# Side-chain swaps in a nanobody against NasT

The target was the response regulator NasT from *Butyrivibrio*.

Target sequence: MANVVVAFAKDTDSGNFKNILVRRGFNVAAVCNSGAQALTAMENLGNGVIVCGYRLGDMICEELAADLPSYFQMLLIASPSKLEEVDLPENVISLQTPLQTDVLVSTLNMMLEGVSRKRRKSRENNKRERTEKEKETIRKAKELLMERHKMTEPEAHHYLQKCSMDSGTGIVEAAEMIISLNSV

Starting nanobody, numbered sequentially along its chain: QVQLVESGGGLVQAGGSLRLSCAASGFFPFILTAWWYRQAPGKEREWVAAIRWLRGSTWYADSVKGRFTISRDNAKNTVYLQMNSLKPEDTAVYYCNVRVLDLGLRRLSYWGQGTQVTVSA

Co-folded model of the target and the binder:
Amino acid sequence: MANVVVAFAKDTDSGNFKNILVRRGFNVAAVCNSGAQALTAMENLGNGVIVCGYRLGDMICEELAADLPSYFQMLLIASPSKLEEVDLPENVISLQTPLQTDVLVSTLNMMLEGVSRKRRKSRENNKRERTEKEKETIRKAKELLMERHKMTEPEAHHYLQKCSMDSGTGIVEAAEMIISLNSV
Amino acid sequence: QVQLVESGGGLVQAGGSLRLSCAASGFFPFILTAWWYRQAPGKEREWVAAIRWLRGSTWYADSVKGRFTISRDNAKNTVYLQMNSLKPEDTAVYYCNVRVLDLGLRRLSYWGQGTQVTVSA
């Protein structure tokens, strides 16, 4: 089930959006007032959409968008004047106030389907047969982690899987980065 | 332990350019994102630019779009900020920040010490 996180600086805004979305059948997994809270909440959720305002208690939406976990997108709710000031990255869609509930619901459904589809495609790519070069790259990265940091092979494998998930890349790409960061 | 060292700051006339560097040393955990922030005297620290390390996606604050470019060199474990068309309001201490996935599977953040950029009229 795809997750919705609600994050607004004012409790009243967060409460209003939570109530609207829960009434419309969305899984609101967290309600937050800061970007730090939102990032923590999303860390353990596989995919979803964060619905948020322009400024949170500790950061603005651009900062949050740059640090979103993989398979999360942002739905930014802001006034037209605020939206004129924002150049939206690929992982952000905006809706301007005053907001119609049906527009919110339809946009959010579209985004949730999109992140679910992207995650399924990534999982299908990870199931493909690996070349011998790719297998060697993964092995080299694990060996480096095991030798340098006294990891067991299962621990090194789990670390690589987490790197892949959190970076939104395949495990081979994550392995290449581990090797590169530690070859100097 | 991870160490970040910024360089490339200095005094420059308005309209000029500077290139900031932030080099990582020591064993470096998996880098997720790299960032530049700045803080002018008497003002709050503000975000300037960010890059996702592997995917290369970039984001910029509106005040610097079109003038500043963030990049990284994976072989050198270095993040850069190319600053063009500098204005007096760009005067600040510039800090690099990297966010990593540590070996204990926690997301951690490391900061450099900062480098001064001063833009004269």

All structures and binding effects here were predicted by a model, and experiments might show otherwise.

## Step 1: Trp59Lys/Leu105Tyr

Trp59Lys/Leu105Tyr was predicted to bind worse than the starting design, which remained the reference. In CDR2, Trp59 had rested against the target's Ala66 and Pro89, whereas lysine only grazed Asp87. In CDR3, Tyr105 gained a hydrogen bond to the target's Glu155 backbone and exchanged Lys162 for His158. Lost tryptophan packing, added bulk at 105, or both may have been responsible.

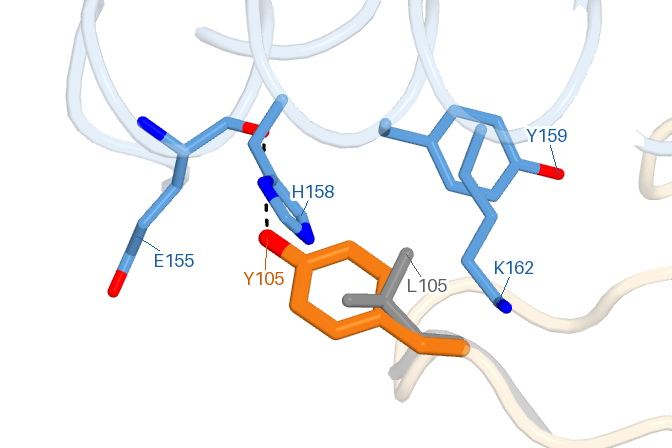
Leu105Tyr, with the old side chain gray, the new one orange, and target Glu155, His158, Tyr159 and Lys162 blue. In every panel, a dashed line is a polar contact in that particular model; the text goes by what most predictions agree on, which may be fewer bonds.

## Step 2: Leu54Phe/Arg107Leu

Leu54Phe/Arg107Leu was computed to be highly unfavorable and was dropped. Leu54 in CDR2 had nestled against target Thr169, Glu173 and Met177, and Arg107 in CDR3 had formed a salt bridge with target Asp166. The variant could not be placed reliably, so crowding by the ring and loss of the charge pair remained conjectures.

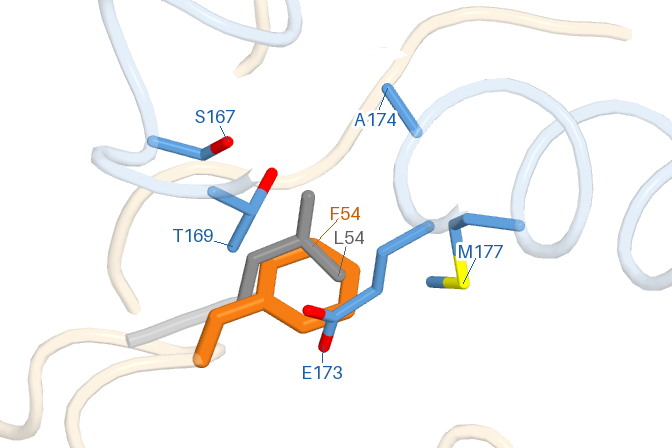
Leu54Phe beside target Thr169, Glu173 and Met177.

## Step 3: Pro29Val/Ile31Leu

The CDR1 swaps Pro29Val/Ile31Leu were predicted to boost binding and gave a new reference. Valine, like proline, only brushed target Tyr159 and Leu181, while Leu31 kept target Met177 but lost Leu181. These contacts did not explain the gain, although removing proline may have relaxed the loop.

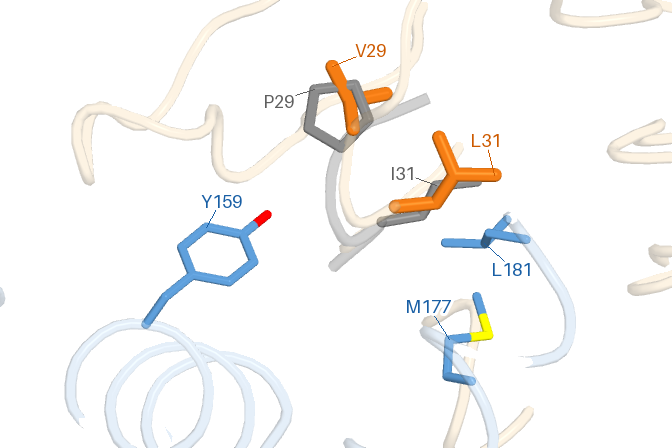
Pro29Val/Ile31Leu near target Tyr159, Met177 and Leu181.

## Step 4: Leu103Pro/Leu105Gly

Leu103Pro/Leu105Gly left predicted binding essentially unchanged and was not kept. The two CDR3 leucines had covered target His149, Met151, His158, Tyr159 and Lys162. Proline retained only His149 and glycine made glancing contacts, while the binder's Phe28 backbone gained a hydrogen bond to His149. The leucines' packing thus appeared dispensable.

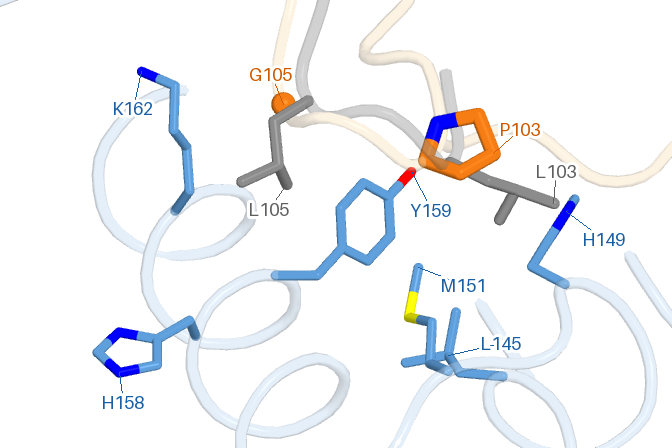
Leu103Pro/Leu105Gly facing target His149, Met151, Tyr159 and Lys162.

## Step 5: Phe28Trp/Leu32His/Arg55Phe

With Phe28Trp/Leu32His/Arg55Phe, the modelled interface deteriorated sharply, and the reference stood. In CDR1, Phe28 had lain against target Leu145, His149, Leu181 and Asn182, and Leu32 against Asp166 and Ser167. Arg55 in CDR2 had hydrogen-bonded to the target's Gly168 backbone. The new rings may have fitted poorly, but no dependable structure emerged to show which mattered.

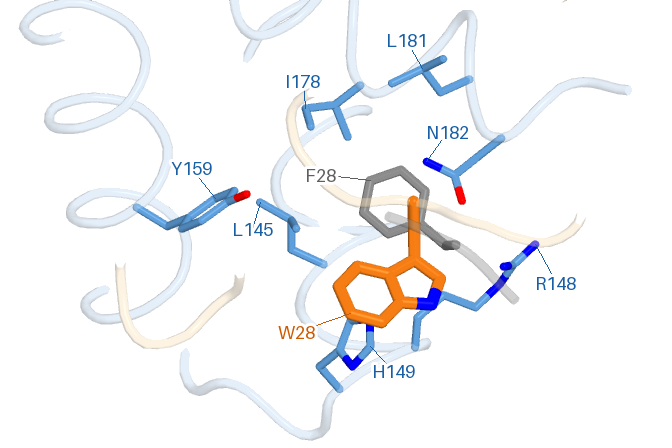
Phe28Trp among target Leu145, His149, Leu181 and Asn182.

## Step 6: Leu31Ile/Asp102Gly

Leu31Ile/Asp102Gly was computed to be neutral and was set aside. Isoleucine reached target Leu181 as well as Met177, but the binder's Phe28 lost Leu181, perhaps an even trade. CDR3 position 102 scarcely met target Tyr159 as either aspartate or glycine.

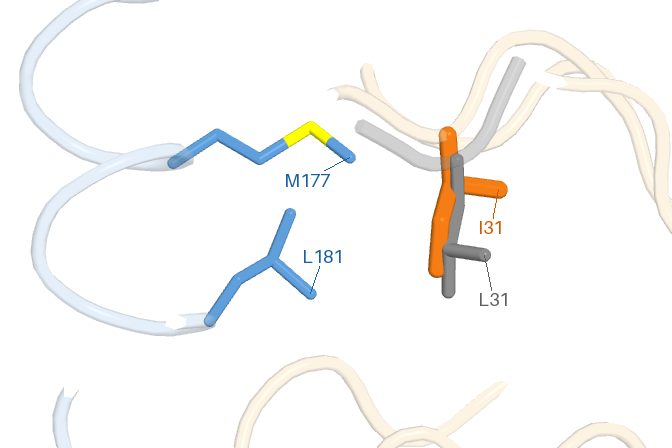
Leu31Ile beside target Met177 and Leu181.

## Step 7: Arg55Ser/Leu105Thr

Expected affinity held steady with Arg55Ser/Leu105Thr, leaving the reference in place. Serine gave up arginine's contacts with target Gly168 and Thr169, while threonine kept target Tyr159 and Lys162 but not His158. None of the lost contacts seemed essential.

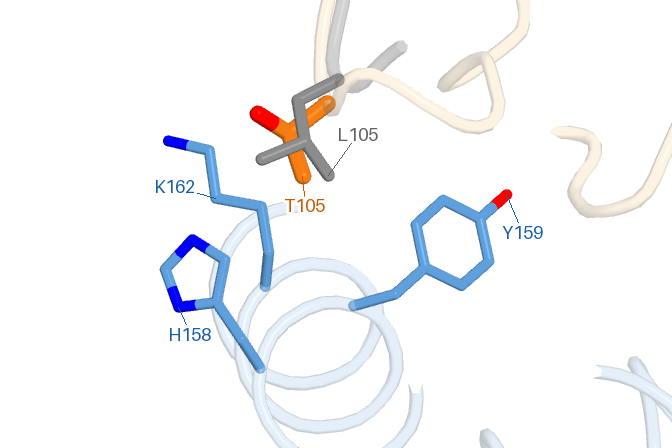
Leu105Thr against target His158, Tyr159 and Lys162.

## Step 8: Val29Phe/Leu103Pro/Leu105Gly

Val29Phe/Leu103Pro/Leu105Gly was expected to enhance affinity, and all three swaps entered the reference. Where valine had hardly reached the target, Phe29 lay against its His149 and Tyr159. Pro103 held target Met151, and Gly105 contributed little contact. Because the CDR3 pair alone had been neutral in step 4, the gain pointed to phenylalanine, whose ring plausibly covered aromatic surface vacated by Leu103.

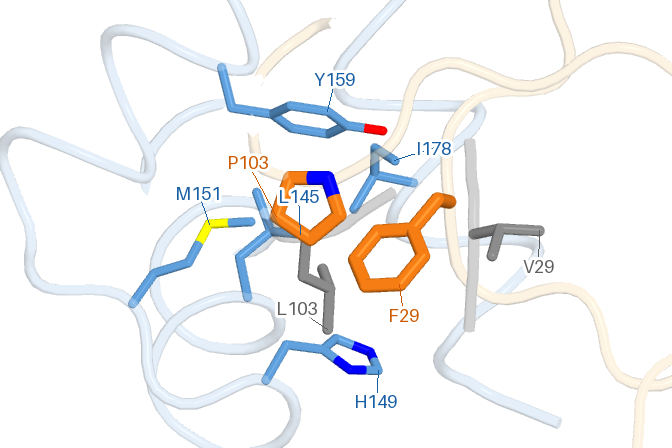
Val29Phe/Leu103Pro near target His149, Met151 and Tyr159.

## Step 9: Phe29Gly/Leu31Ile/Thr33Ser

Phe29Gly/Leu31Ile/Thr33Ser, all in CDR1, was predicted to diminish binding and was discarded. Glycine replaced the ring's packing on target His149 and Tyr159 with a backbone hydrogen bond to Asn182, which the binder's Phe28 no longer contacted. Ile31 lost target Met177, and Ser33 lost faint contacts with target Ala66 and Asp67. The missing ring was a likely cause, though not an isolated one.

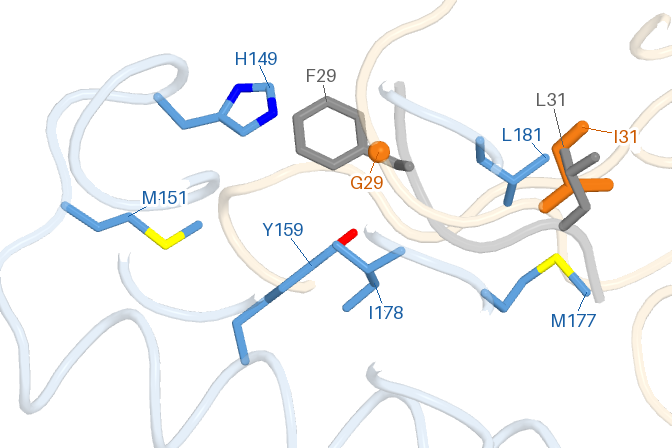
Phe29Gly/Leu31Ile with target His149, Tyr159, Met177 and Leu181.

## Step 10: Phe30Val/Thr33Ser

The modelled interface deteriorated with Phe30Val/Thr33Ser, so neither swap was kept. Phe30 in CDR1 had sat among target Cys163, Ser167, Ala174 and Met177, its backbone hydrogen-bonded to Tyr159. Valine touched Tyr159 and Ile178 but lost that bond, Ser167 and Ala174, and the binder's neighboring Phe29 lost its packing. Valine was probably too short for this largely hydrophobic site.

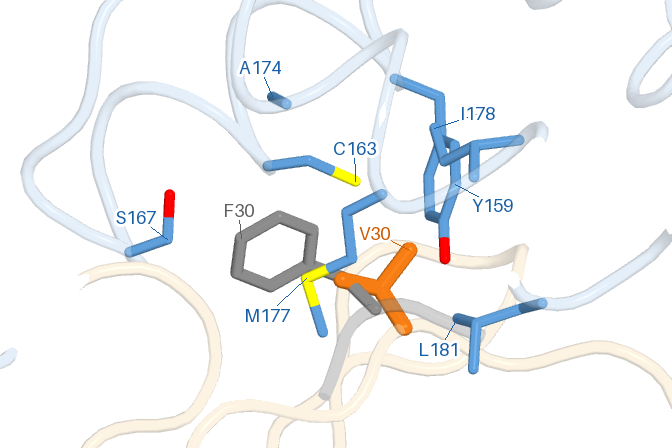
Phe30Val among target Cys163, Ser167, Ala174 and Met177.

## Step 11: Phe29Gly/Phe30Tyr

Phe29Gly/Phe30Tyr was predicted to bind far worse and was rejected. It removed the ring lying on target His149 and Tyr159 and added a hydroxyl to the ring beside Ala174 and Met177. Burying an unpaired hydroxyl is generally costly, but without a trustworthy complex this explanation stayed tentative.

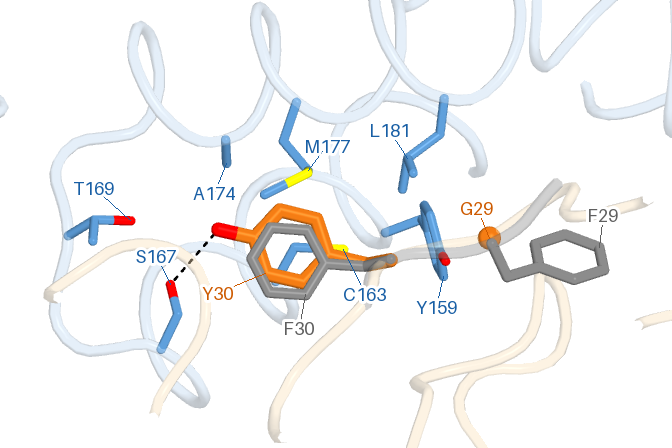
Phe29Gly/Phe30Tyr near target Tyr159, Cys163, Ala174 and Met177.

## Step 12: Phe28Leu/Leu31Ser

Phe28Leu/Leu31Ser was expected to reduce affinity greatly, and the reference was retained. Phe28 had engaged target His149 and Asn182, and in this reference Leu31 had covered target Met177 and Leu181. Both smaller replacements merely skimmed the surface, and the binder's Phe29 lost target Tyr159, suggesting that these CDR1 residues packed as a unit.

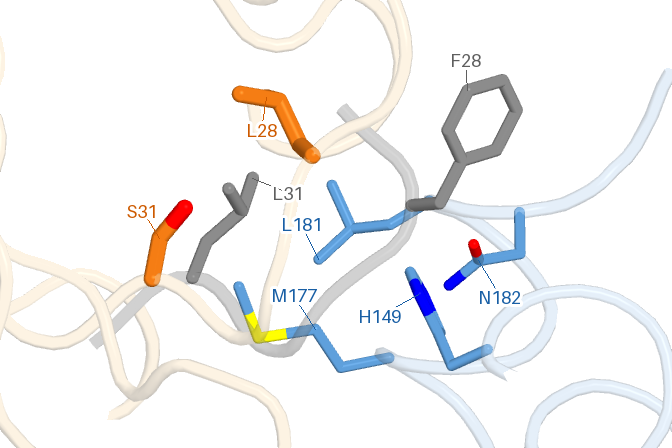
Phe28Leu/Leu31Ser opposite target His149, Met177, Leu181 and Asn182.

## Step 13: Phe29Gly/Thr33Ser

Phe29Gly/Thr33Ser was computed to be unfavorable and went no further. Packing on target His149 and Tyr159 faded to a light touch, and the binder's Phe28 again lost target Asn182. Position 33 made little contact before or after, so the missing ring seemed the likelier cause.

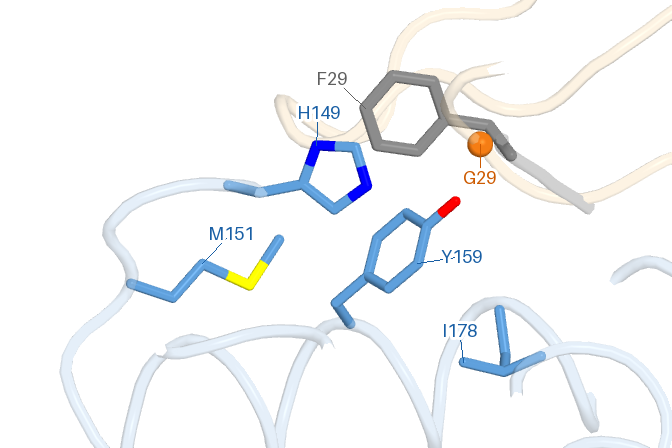
Phe29Gly beside target His149, Met151 and Tyr159.

## Step 14: Leu31Ile/Gly105Phe

Leu31Ile/Gly105Phe was predicted to diminish binding markedly and was not adopted. Ile31 preserved contact with target Met177 and Leu181, and Phe105 added packing on target His158, Tyr159 and Lys162. However, the binder's Leu32 and Leu101 lost target Ser167 and Asp166, respectively. Since isoleucine had been tolerated in step 6, the ring may have displaced its neighbors.

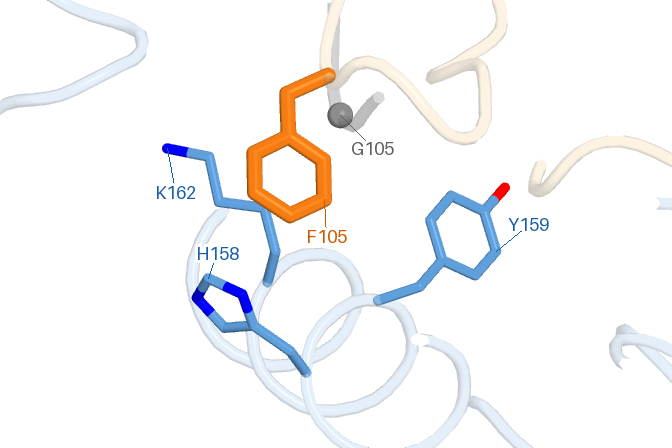
Gly105Phe against target His158, Tyr159 and Lys162.

## Step 15: Leu32Arg/Asp102Leu

With Leu32Arg/Asp102Leu, the modelled interface improved, and both swaps were kept. Leu32 had offered only nonpolar contact to target Asp166 and Ser167. Arginine formed salt bridges with target Asp67 and Asp166 and hydrogen-bonded to the Asp67 backbone, while the binder's Arg107 moved from Asp67 to target Glu43 and Leu39. Leu102, like aspartate, only grazed target Tyr159. Charge pairing was the likelier explanation, although the swaps were not separated.

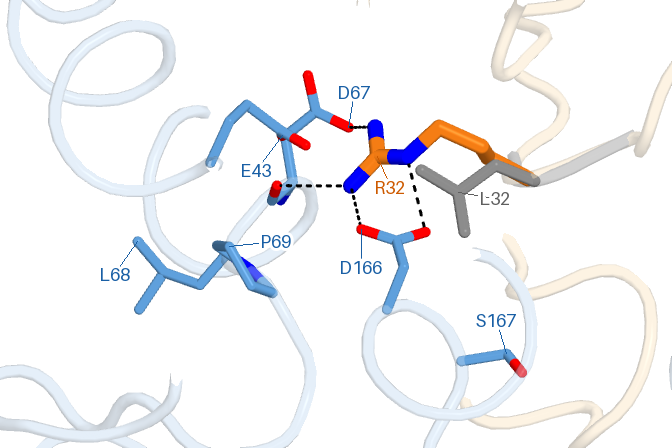
Leu32Arg near target Glu43, Asp67, Asp166 and Ser167.

## The design carrying Pro29Phe/Ile31Leu/Leu32Arg/Asp102Leu/Leu103Pro/Leu105Gly

The best design combined steps 3, 8 and 15. Its interface was modelled with confidence, and it was predicted to bind far better than the start.

Final sequence: QVQLVESGGGLVQAGGSLRLSCAASGFFFFLRTAWWYRQAPGKEREWVAAIRWLRGSTWYADSVKGRFTISRDNAKNTVYLQMNSLKPEDTAVYYCNVRVLLPGGRRLSYWGQGTQVTVSA

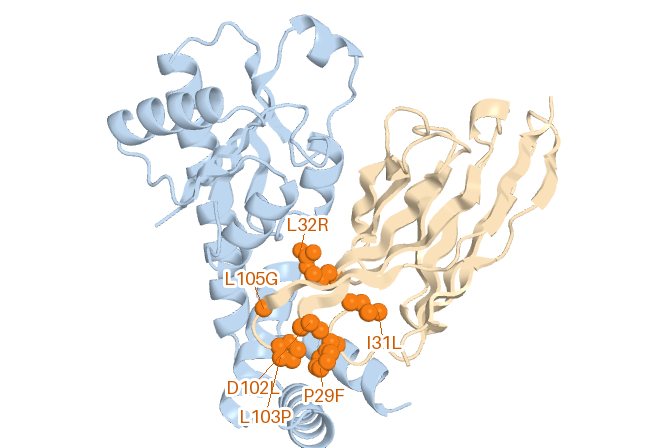
The final complex, with the target pale blue, the binder pale orange and the changed side chains as orange spheres.

The predictions favored a hydrophobic CDR1: phenylalanine at 28, 29 and 30 and leucine or isoleucine at 31, covering target His149, Tyr159, Cys163, Met177 and Leu181. Beside it, they favored arginine at 32, 99 and 107, facing the target's acidic Asp67, Asp166 and Glu43. The binder's Leu54 and Trp59 supplied further packing and appeared worth preserving, whereas position 55 tolerated serine and 103 tolerated proline.

Because swaps came in groups, the warnings were inferences. The predictions argued against stripping bulk from the final residues at 28 to 31, enlarging the rings at 28 or 30, or placing an aromatic residue at 105, where leucine, threonine and glycine were all accommodated.